Biochemist: The target is a bacterial glutaredoxin, a small thiol redox protein. The site covers its CPYC motif and the neighbouring loops and helices.

Target sequence: MVTIYTKDYCPYCVQAKNLFTSLGVEFTEVDVTNNPDILMEIVEKTRMRTVPQIFIGDTFLGGYTDVAALHAEGKLLPMLEAK

Starting minibinder: GMKIKKVEINDKNELLIQLEDGGQFVDVAMRAEKNENGKYEISKLKMLYPADLSEEANDLYDFLAERAKVEMSSDDEVRAVFRQLVKLVAEFVQ

This is the structural model for those sequences.
């Protein structure tokens, strides 16, 4: 299951969602714009301060550029299918 | 530049600041907790923002991280320090 942590007005968040949509992959979006409890939890977990933050299950993949690189290398879809 | 949009100091000794830049939001969360000596220290400083704002947000993070090296003796002092940090952020982003 893909989960994307996002904020309002975030171009890379839009690109990440568009990427998974273009691949026909379902995802859950968690909007953290006005949610400080989720903000504290996710930043502590990943040690990243930027959105988007993208997960497959419990596995953190990084932000948009990280996932786009995985896709360009042919690695993203196998990770989704290995579940 | 960034402008402070919302500030909250809550009963959990947390300072929450939301800044806005061109419709985008930079969120700052700080928490004060008692240390092993019974004094308060800022135990958490977290920020979350869109990746395209990283330069400005990283400068703010570094500014706050240095000023968060403080020890406080009471809840009242925690709140006073949080209010001062808000003033310093307002000056920093101007």

Structural biologist: Every structure and outcome here is a model's prediction, not a laboratory measurement.

Biochemist: Take D to S at position 27. Binder D27, on strand 3, makes a salt bridge with target K7 and rests against L39. Which way does predicted affinity move?

Structural biologist: Sharply downward, and the model cannot place the binder reliably. Serine is short and uncharged, so losing the salt bridge is the likely cause.

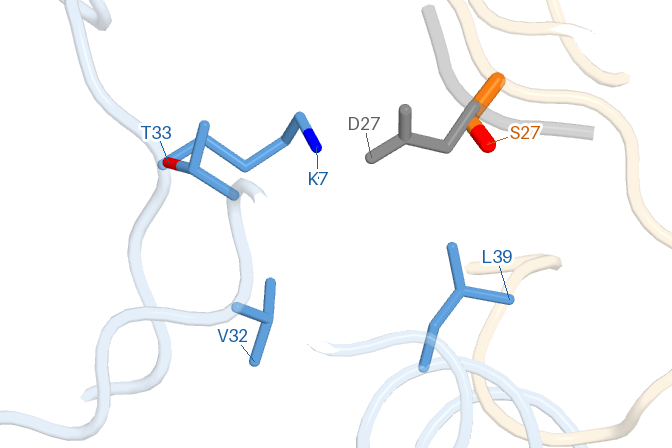
D to S at position 27, overlaid on the earlier pose near target K7 and L39, with the old side chain gray, the new one orange and target residues blue. Throughout, dashed lines are the polar contacts of just the one model drawn; the discussion ignores those that don't recur across predictions.

Biochemist: Next come F to R at position 25 and A to V at position 29, which touch target Y9 and M40 respectively. Do they help, hurt or neither?

Structural biologist: They hurt predicted binding badly, leaving no dependable pose. Arginine removes aromatic packing and valine may crowd M40, but their effects can't be separated.

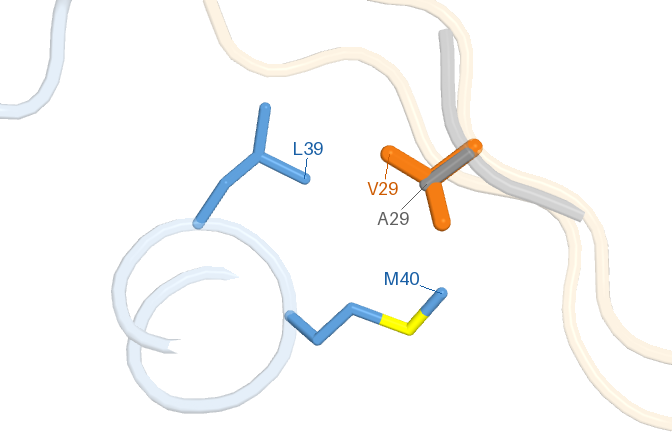
A to V at position 29, overlaid on the earlier pose near target L39 and M40.

Biochemist: What about K to Y at position 44 with Y to E at position 61? The lysine pairs with target E44, and the tyrosine lies against target R49. Is that an affinity gain?

Structural biologist: No, predicted affinity falls steeply and the docking is uncertain. Losing either the charge pair or the ring against arginine could be responsible.

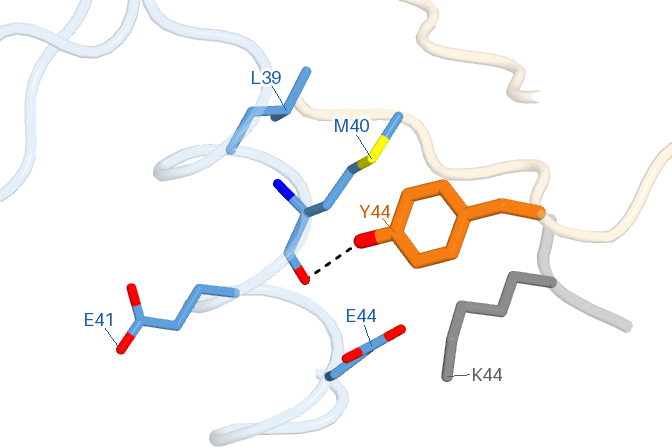
K to Y at position 44, near target M40 and E44.

Biochemist: Binder L48, on strand 4, nestles among target K7, V32, L39, V43, R49, T50 and V51. Where does L to I at position 48 send affinity?

Structural biologist: Downward in the prediction, with no trustworthy pose. Isoleucine is similarly hydrophobic but branches nearer the backbone, which suggests this pocket is sensitive to shape.

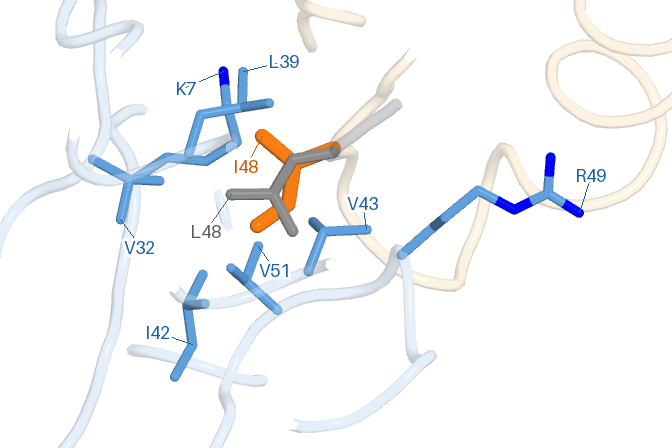
L to I at position 48, among target L39, V43 and V51.

Biochemist: How do you rate L to W at position 48, in the same pocket?

Structural biologist: It is expected to hurt greatly, and the binder finds no convincing placement. The indole is probably too bulky.

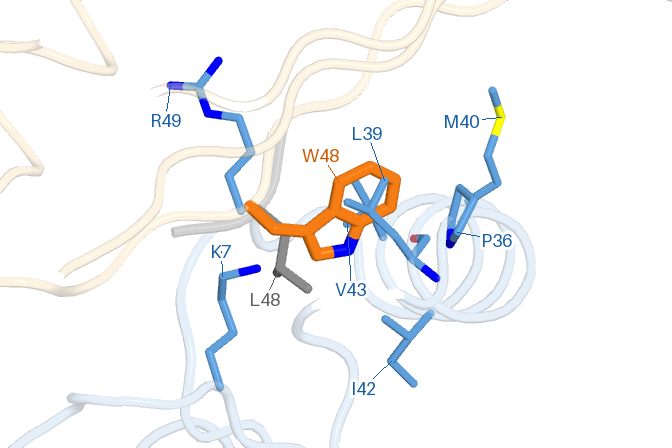
L to W at position 48, overlaid on the earlier pose near target L39, I42 and V43.

Biochemist: Does F to N at position 25 with M to P at position 47 improve affinity? F25 leans on target Y9, while M47 only grazes target V43 and R49.

Structural biologist: No, computed affinity drops a long way, without a reliable pose. Asparagine gives up the ring, and proline lacks a backbone NH and could distort strand 4. Either might matter.

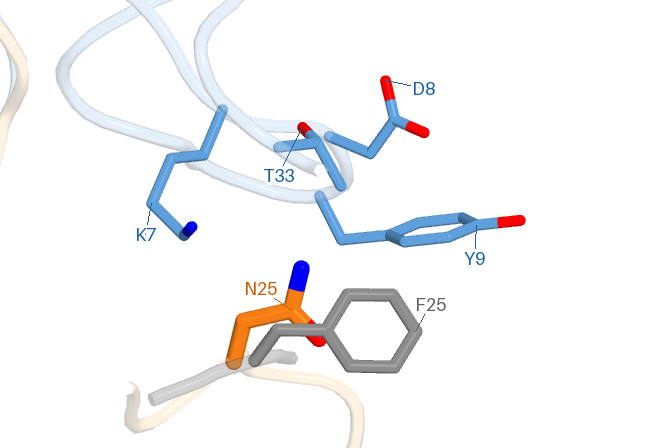
F to N at position 25, overlaid on the earlier pose near target Y9 and T33.

Biochemist: Now G to N at position 23 and L to I at position 64. The loop glycine just brushes target Y9, and the helix leucine has no lasting target contact. Which direction?

Structural biologist: Upward, by prediction, so both carry forward in the best design so far. N23 packs against Y9, while I64 stays off the interface. Binder P50 also gains target K7 and V51, and binder D52 gains P11. The added packing plausibly helps, though neither mutation is tested alone.

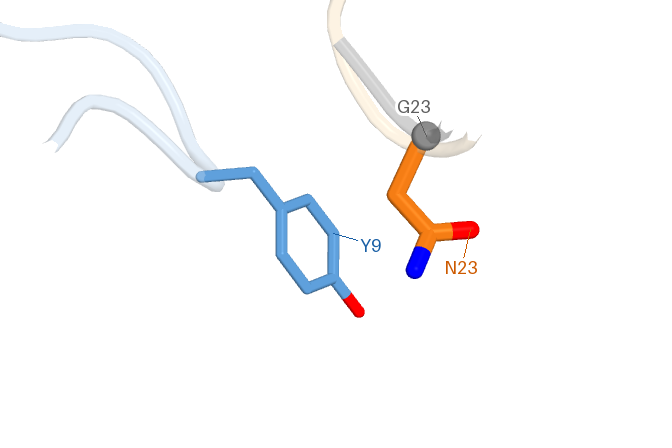
G to N at position 23, beside target Y9.

Biochemist: Rate K to I at position 46 with D to Y at position 52. K46 lies across target M40, V43 and E44, and D52 touches target P11.

Structural biologist: The pair hurts modelled binding. I46 reaches L39 but leaves E44, Y52 makes no stable contact, and binder N23 and Q24 release target Y9. New contacts elsewhere apparently don't compensate.

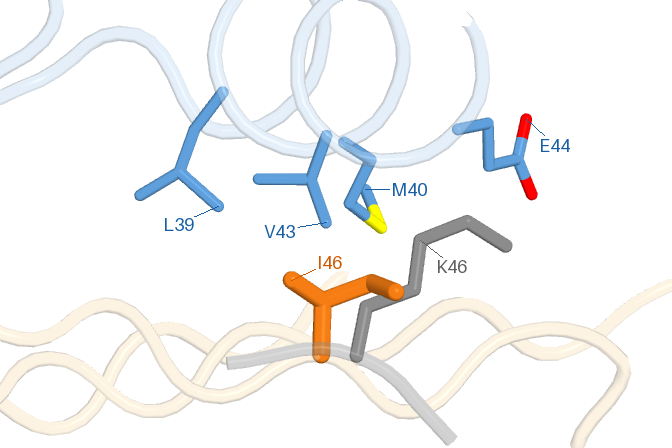
K to I at position 46, near target L39, M40, V43 and E44.

Biochemist: Is there a gain from K to L at position 6 with N to S at position 23? K6 has no persistent target contact, and N23 sits on target Y9.

Structural biologist: No, there is a large predicted loss and no credible pose. Serine may cover Y9 less well, but the strand 1 mutation could also contribute.

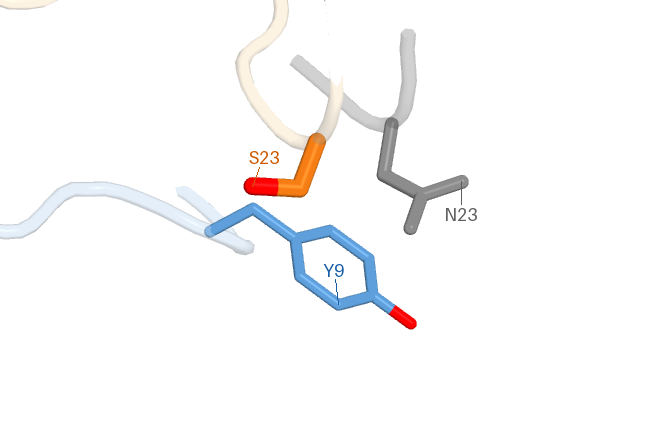
N to S at position 23, beside target Y9.

Biochemist: Which way with L to K at position 48, where leucine fills the pocket by target L39, V43 and V51?

Structural biologist: Far downward in the model, and the placement is unreliable. Lysine would bury a charge among hydrophobic groups, near target K7 and R49, which is probably costly.

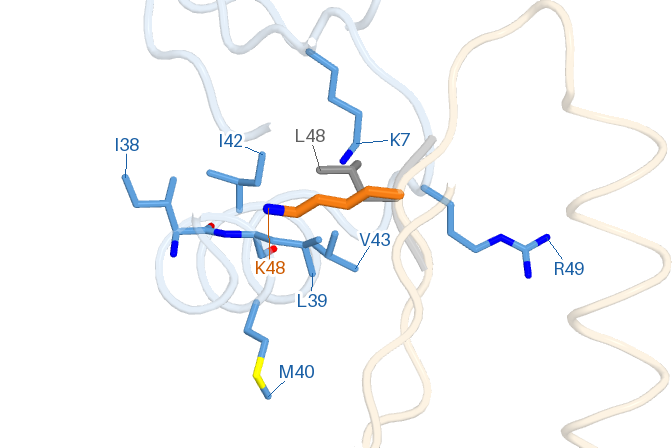
L to K at position 48, overlaid on the earlier pose near target K7, L39, V43 and R49.

Biochemist: Does K to Y at position 46 help or hurt? The lysine spans target M40, V43 and E44.

Structural biologist: It helps predicted binding greatly and joins the best design so far. Y46 keeps those contacts and hydrogen bonds to E44, and binder Y49 gains a hydrogen bond to target R49. The ring probably covers the hydrophobic patch while the hydroxyl suits its acidic edge.

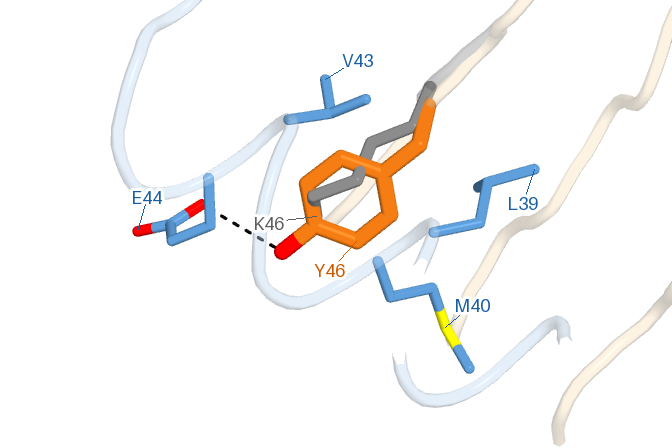
K to Y at position 46, near target M40, V43 and E44.

Biochemist: Does D to S at position 52, the loop residue against target P11, raise affinity?

Structural biologist: No, expected affinity falls sharply. S52 loses P11, binder Q24 leaves target Y9, and binder Y49 loses its new hydrogen bond to R49. Aspartate may hold this loop in position, though the contacts don't show how.

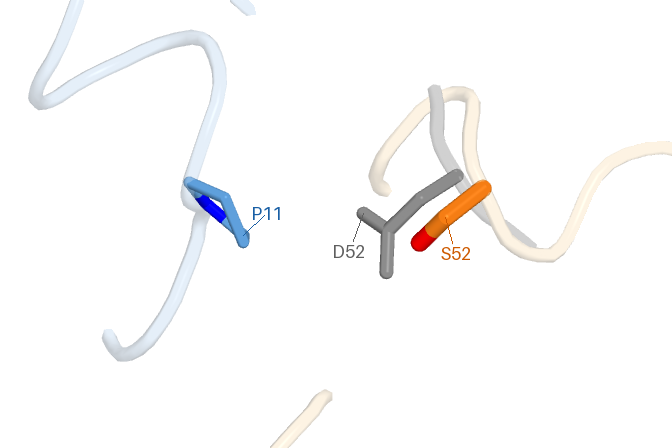
D to S at position 52, near target P11.

Biochemist: Consider L to I at position 48 with P to L at position 50. L48 occupies the pocket, and P50 touches target K7, C10 and V51. Up or down?

Structural biologist: A long way down, as computed. I48 loses target K7 and V32, L50 has no consistent contact, and N23 and Q24 come off target Y9. Isoleucine is unfavorable alone, and removing the rigid proline may add to that.

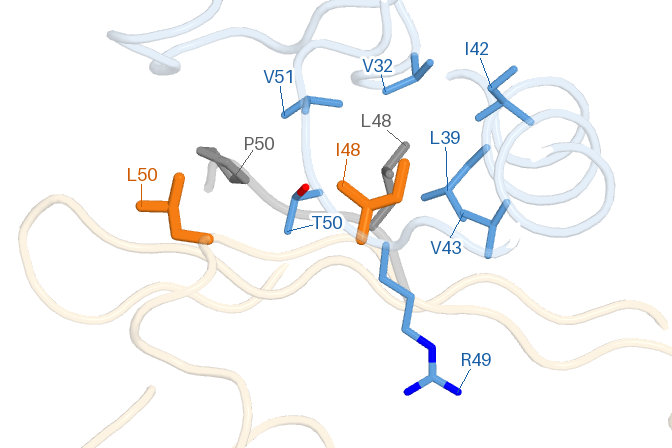
L to I at position 48 and P to L at position 50, near target V32, L39, V43 and V51.

Biochemist: How about D to A at position 75, on helix 2, with no regular target contact?

Structural biologist: It is predicted to be neutral and isn't kept. Alanine also stays clear of the target, which probably explains it.

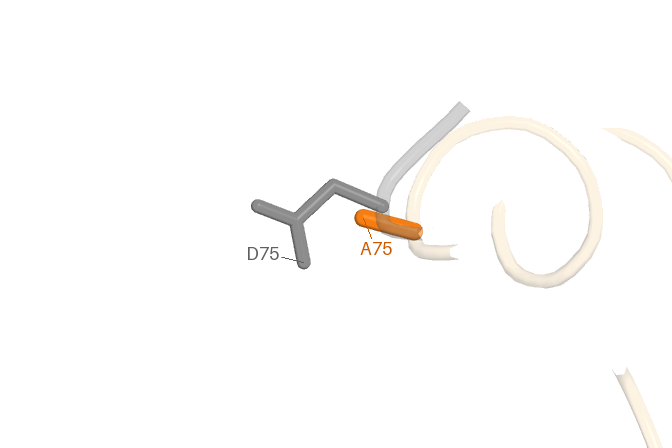
D to A at position 75, with no target residue close enough to draw.

Biochemist: Is A to Y at position 51 with N to D at position 58 a gain? A51 touches target Y12 and T50 and shares a backbone hydrogen bond with target V51. N58 hydrogen bonds to target R49.

Structural biologist: Yes, predicted affinity improves, and both enter the best design so far. Y51 keeps alanine's contacts and extends to target T65, while D58 forms a salt bridge with R49. Extra packing and charge pairing are both plausible reasons.

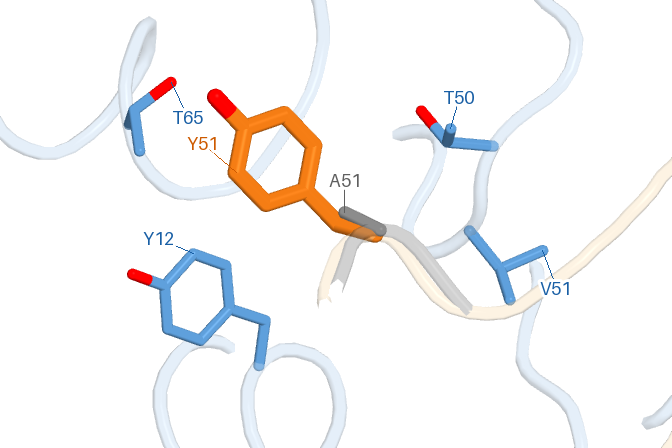
A to Y at position 51, near target Y12, T50, V51 and T65.

Biochemist: Where do A to G at position 29 and Y to E at position 51 take affinity? A29 touches target M40, and Y51 covers target Y12, T50 and T65.

Structural biologist: Steeply downward in the prediction. E51 keeps its contacts and adds hydrogen bonds to target Y64 and T65. However, G29 loses M40, and binder Q18 and Q24 lose their hydrogen bonds to the target. Glycine may loosen the strand, or glutamate may be costly to desolvate.

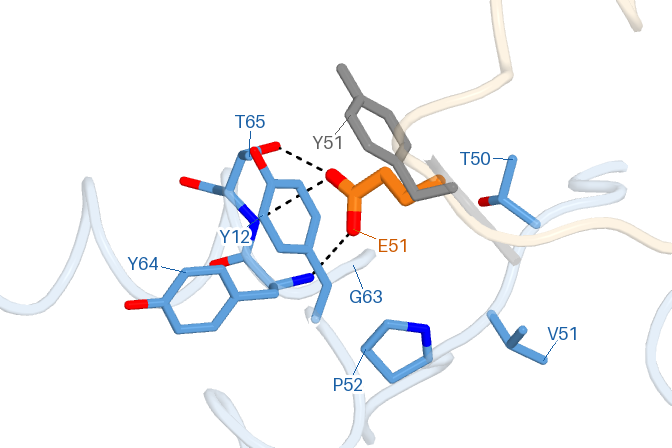
Y to E at position 51, near target Y12, Y64 and T65.

Biochemist: Rate Y to F at position 49 with Y to R at position 51. Both tyrosines make backbone hydrogen bonds to target V51. Y49 also bonds to target R49 and touches T50, while Y51 spans Y12, T50 and T65.

Structural biologist: They hurt modelled binding severely. F49 retains only its packing and backbone bond with R49, and R51 scarcely reaches T50. The pairing with V51 disappears, a likely cause that can't be pinned on either mutation.

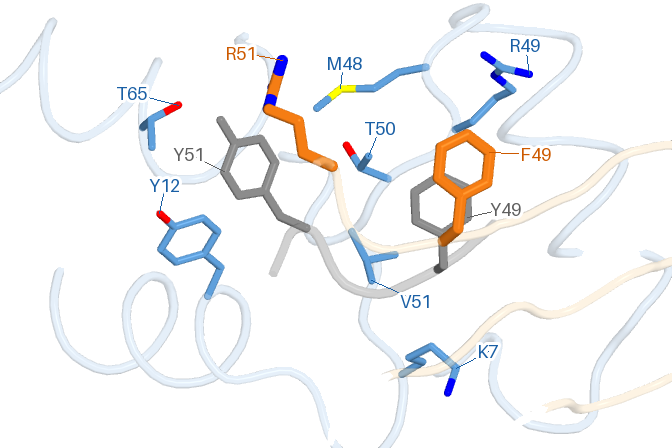
Y to F at position 49 and Y to R at position 51, near target Y12, R49, T50 and V51.

Biochemist: Does R to M at position 31 with P to Y at position 50 increase affinity? R31 skims target M40, and P50 sits against target K7 and C10.

Structural biologist: No, predicted affinity is much lower. M31 packs on M40, but Y50 trades K7 for P11, N23 and Q24 leave target Y9, and binder E14 comes near the like-charged target D37. The large ring may shift the binder, though it isn't tested alone.

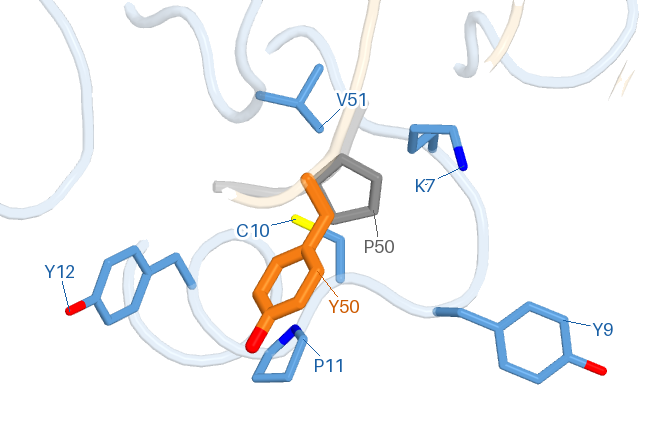
P to Y at position 50, near target K7, C10 and P11.

Biochemist: Which design is best overall?

Structural biologist: The one carrying N23, Y46, Y51, D58 and I64. Its predicted binding is far better than the start's, with a confidently modelled interface.

Final sequence: GMKIKKVEINDKNELLIQLEDGNQFVDVAMRAEKNENGKYEISKLYMLYPYDLSEEADDLYDFIAERAKVEMSSDDEVRAVFRQLVKLVAEFVQ

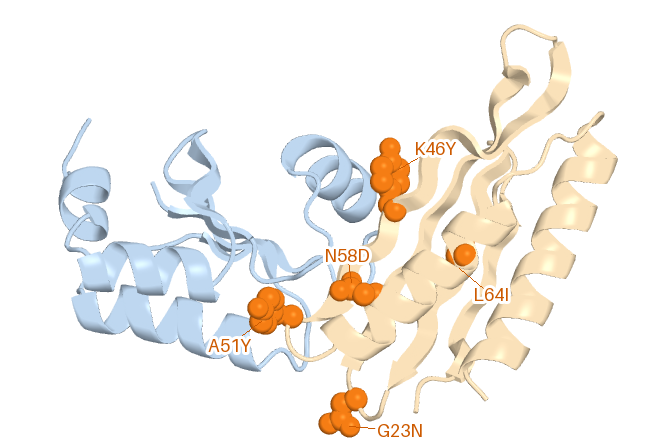
The final complex, with the target pale blue, the binder pale orange and side chains that differ from the start as orange spheres.

Biochemist: So what does this target want from a binder?

Structural biologist: The predictions favor leucine at binder position 48 in the hydrophobic pocket, tyrosine at 46 across target M40, V43 and E44, and aspartate at 27 opposite target K7. They also favor aspartate at 52 beside target P11, and backbone pairing of binder residues 49 and 51 with target R49 and V51.

With less certainty, because the mutations come in pairs, they favor proline at 50, tyrosines at 49 and 51, aspartate at 58 facing target R49, and alanine at 29 against target M40. Binder N23 and Q24 appear best kept on target Y9. Avoid beta-branching, bulk or charge at 48, serine at 27 or 52, and trading established packing and backbone bonds for new contacts elsewhere.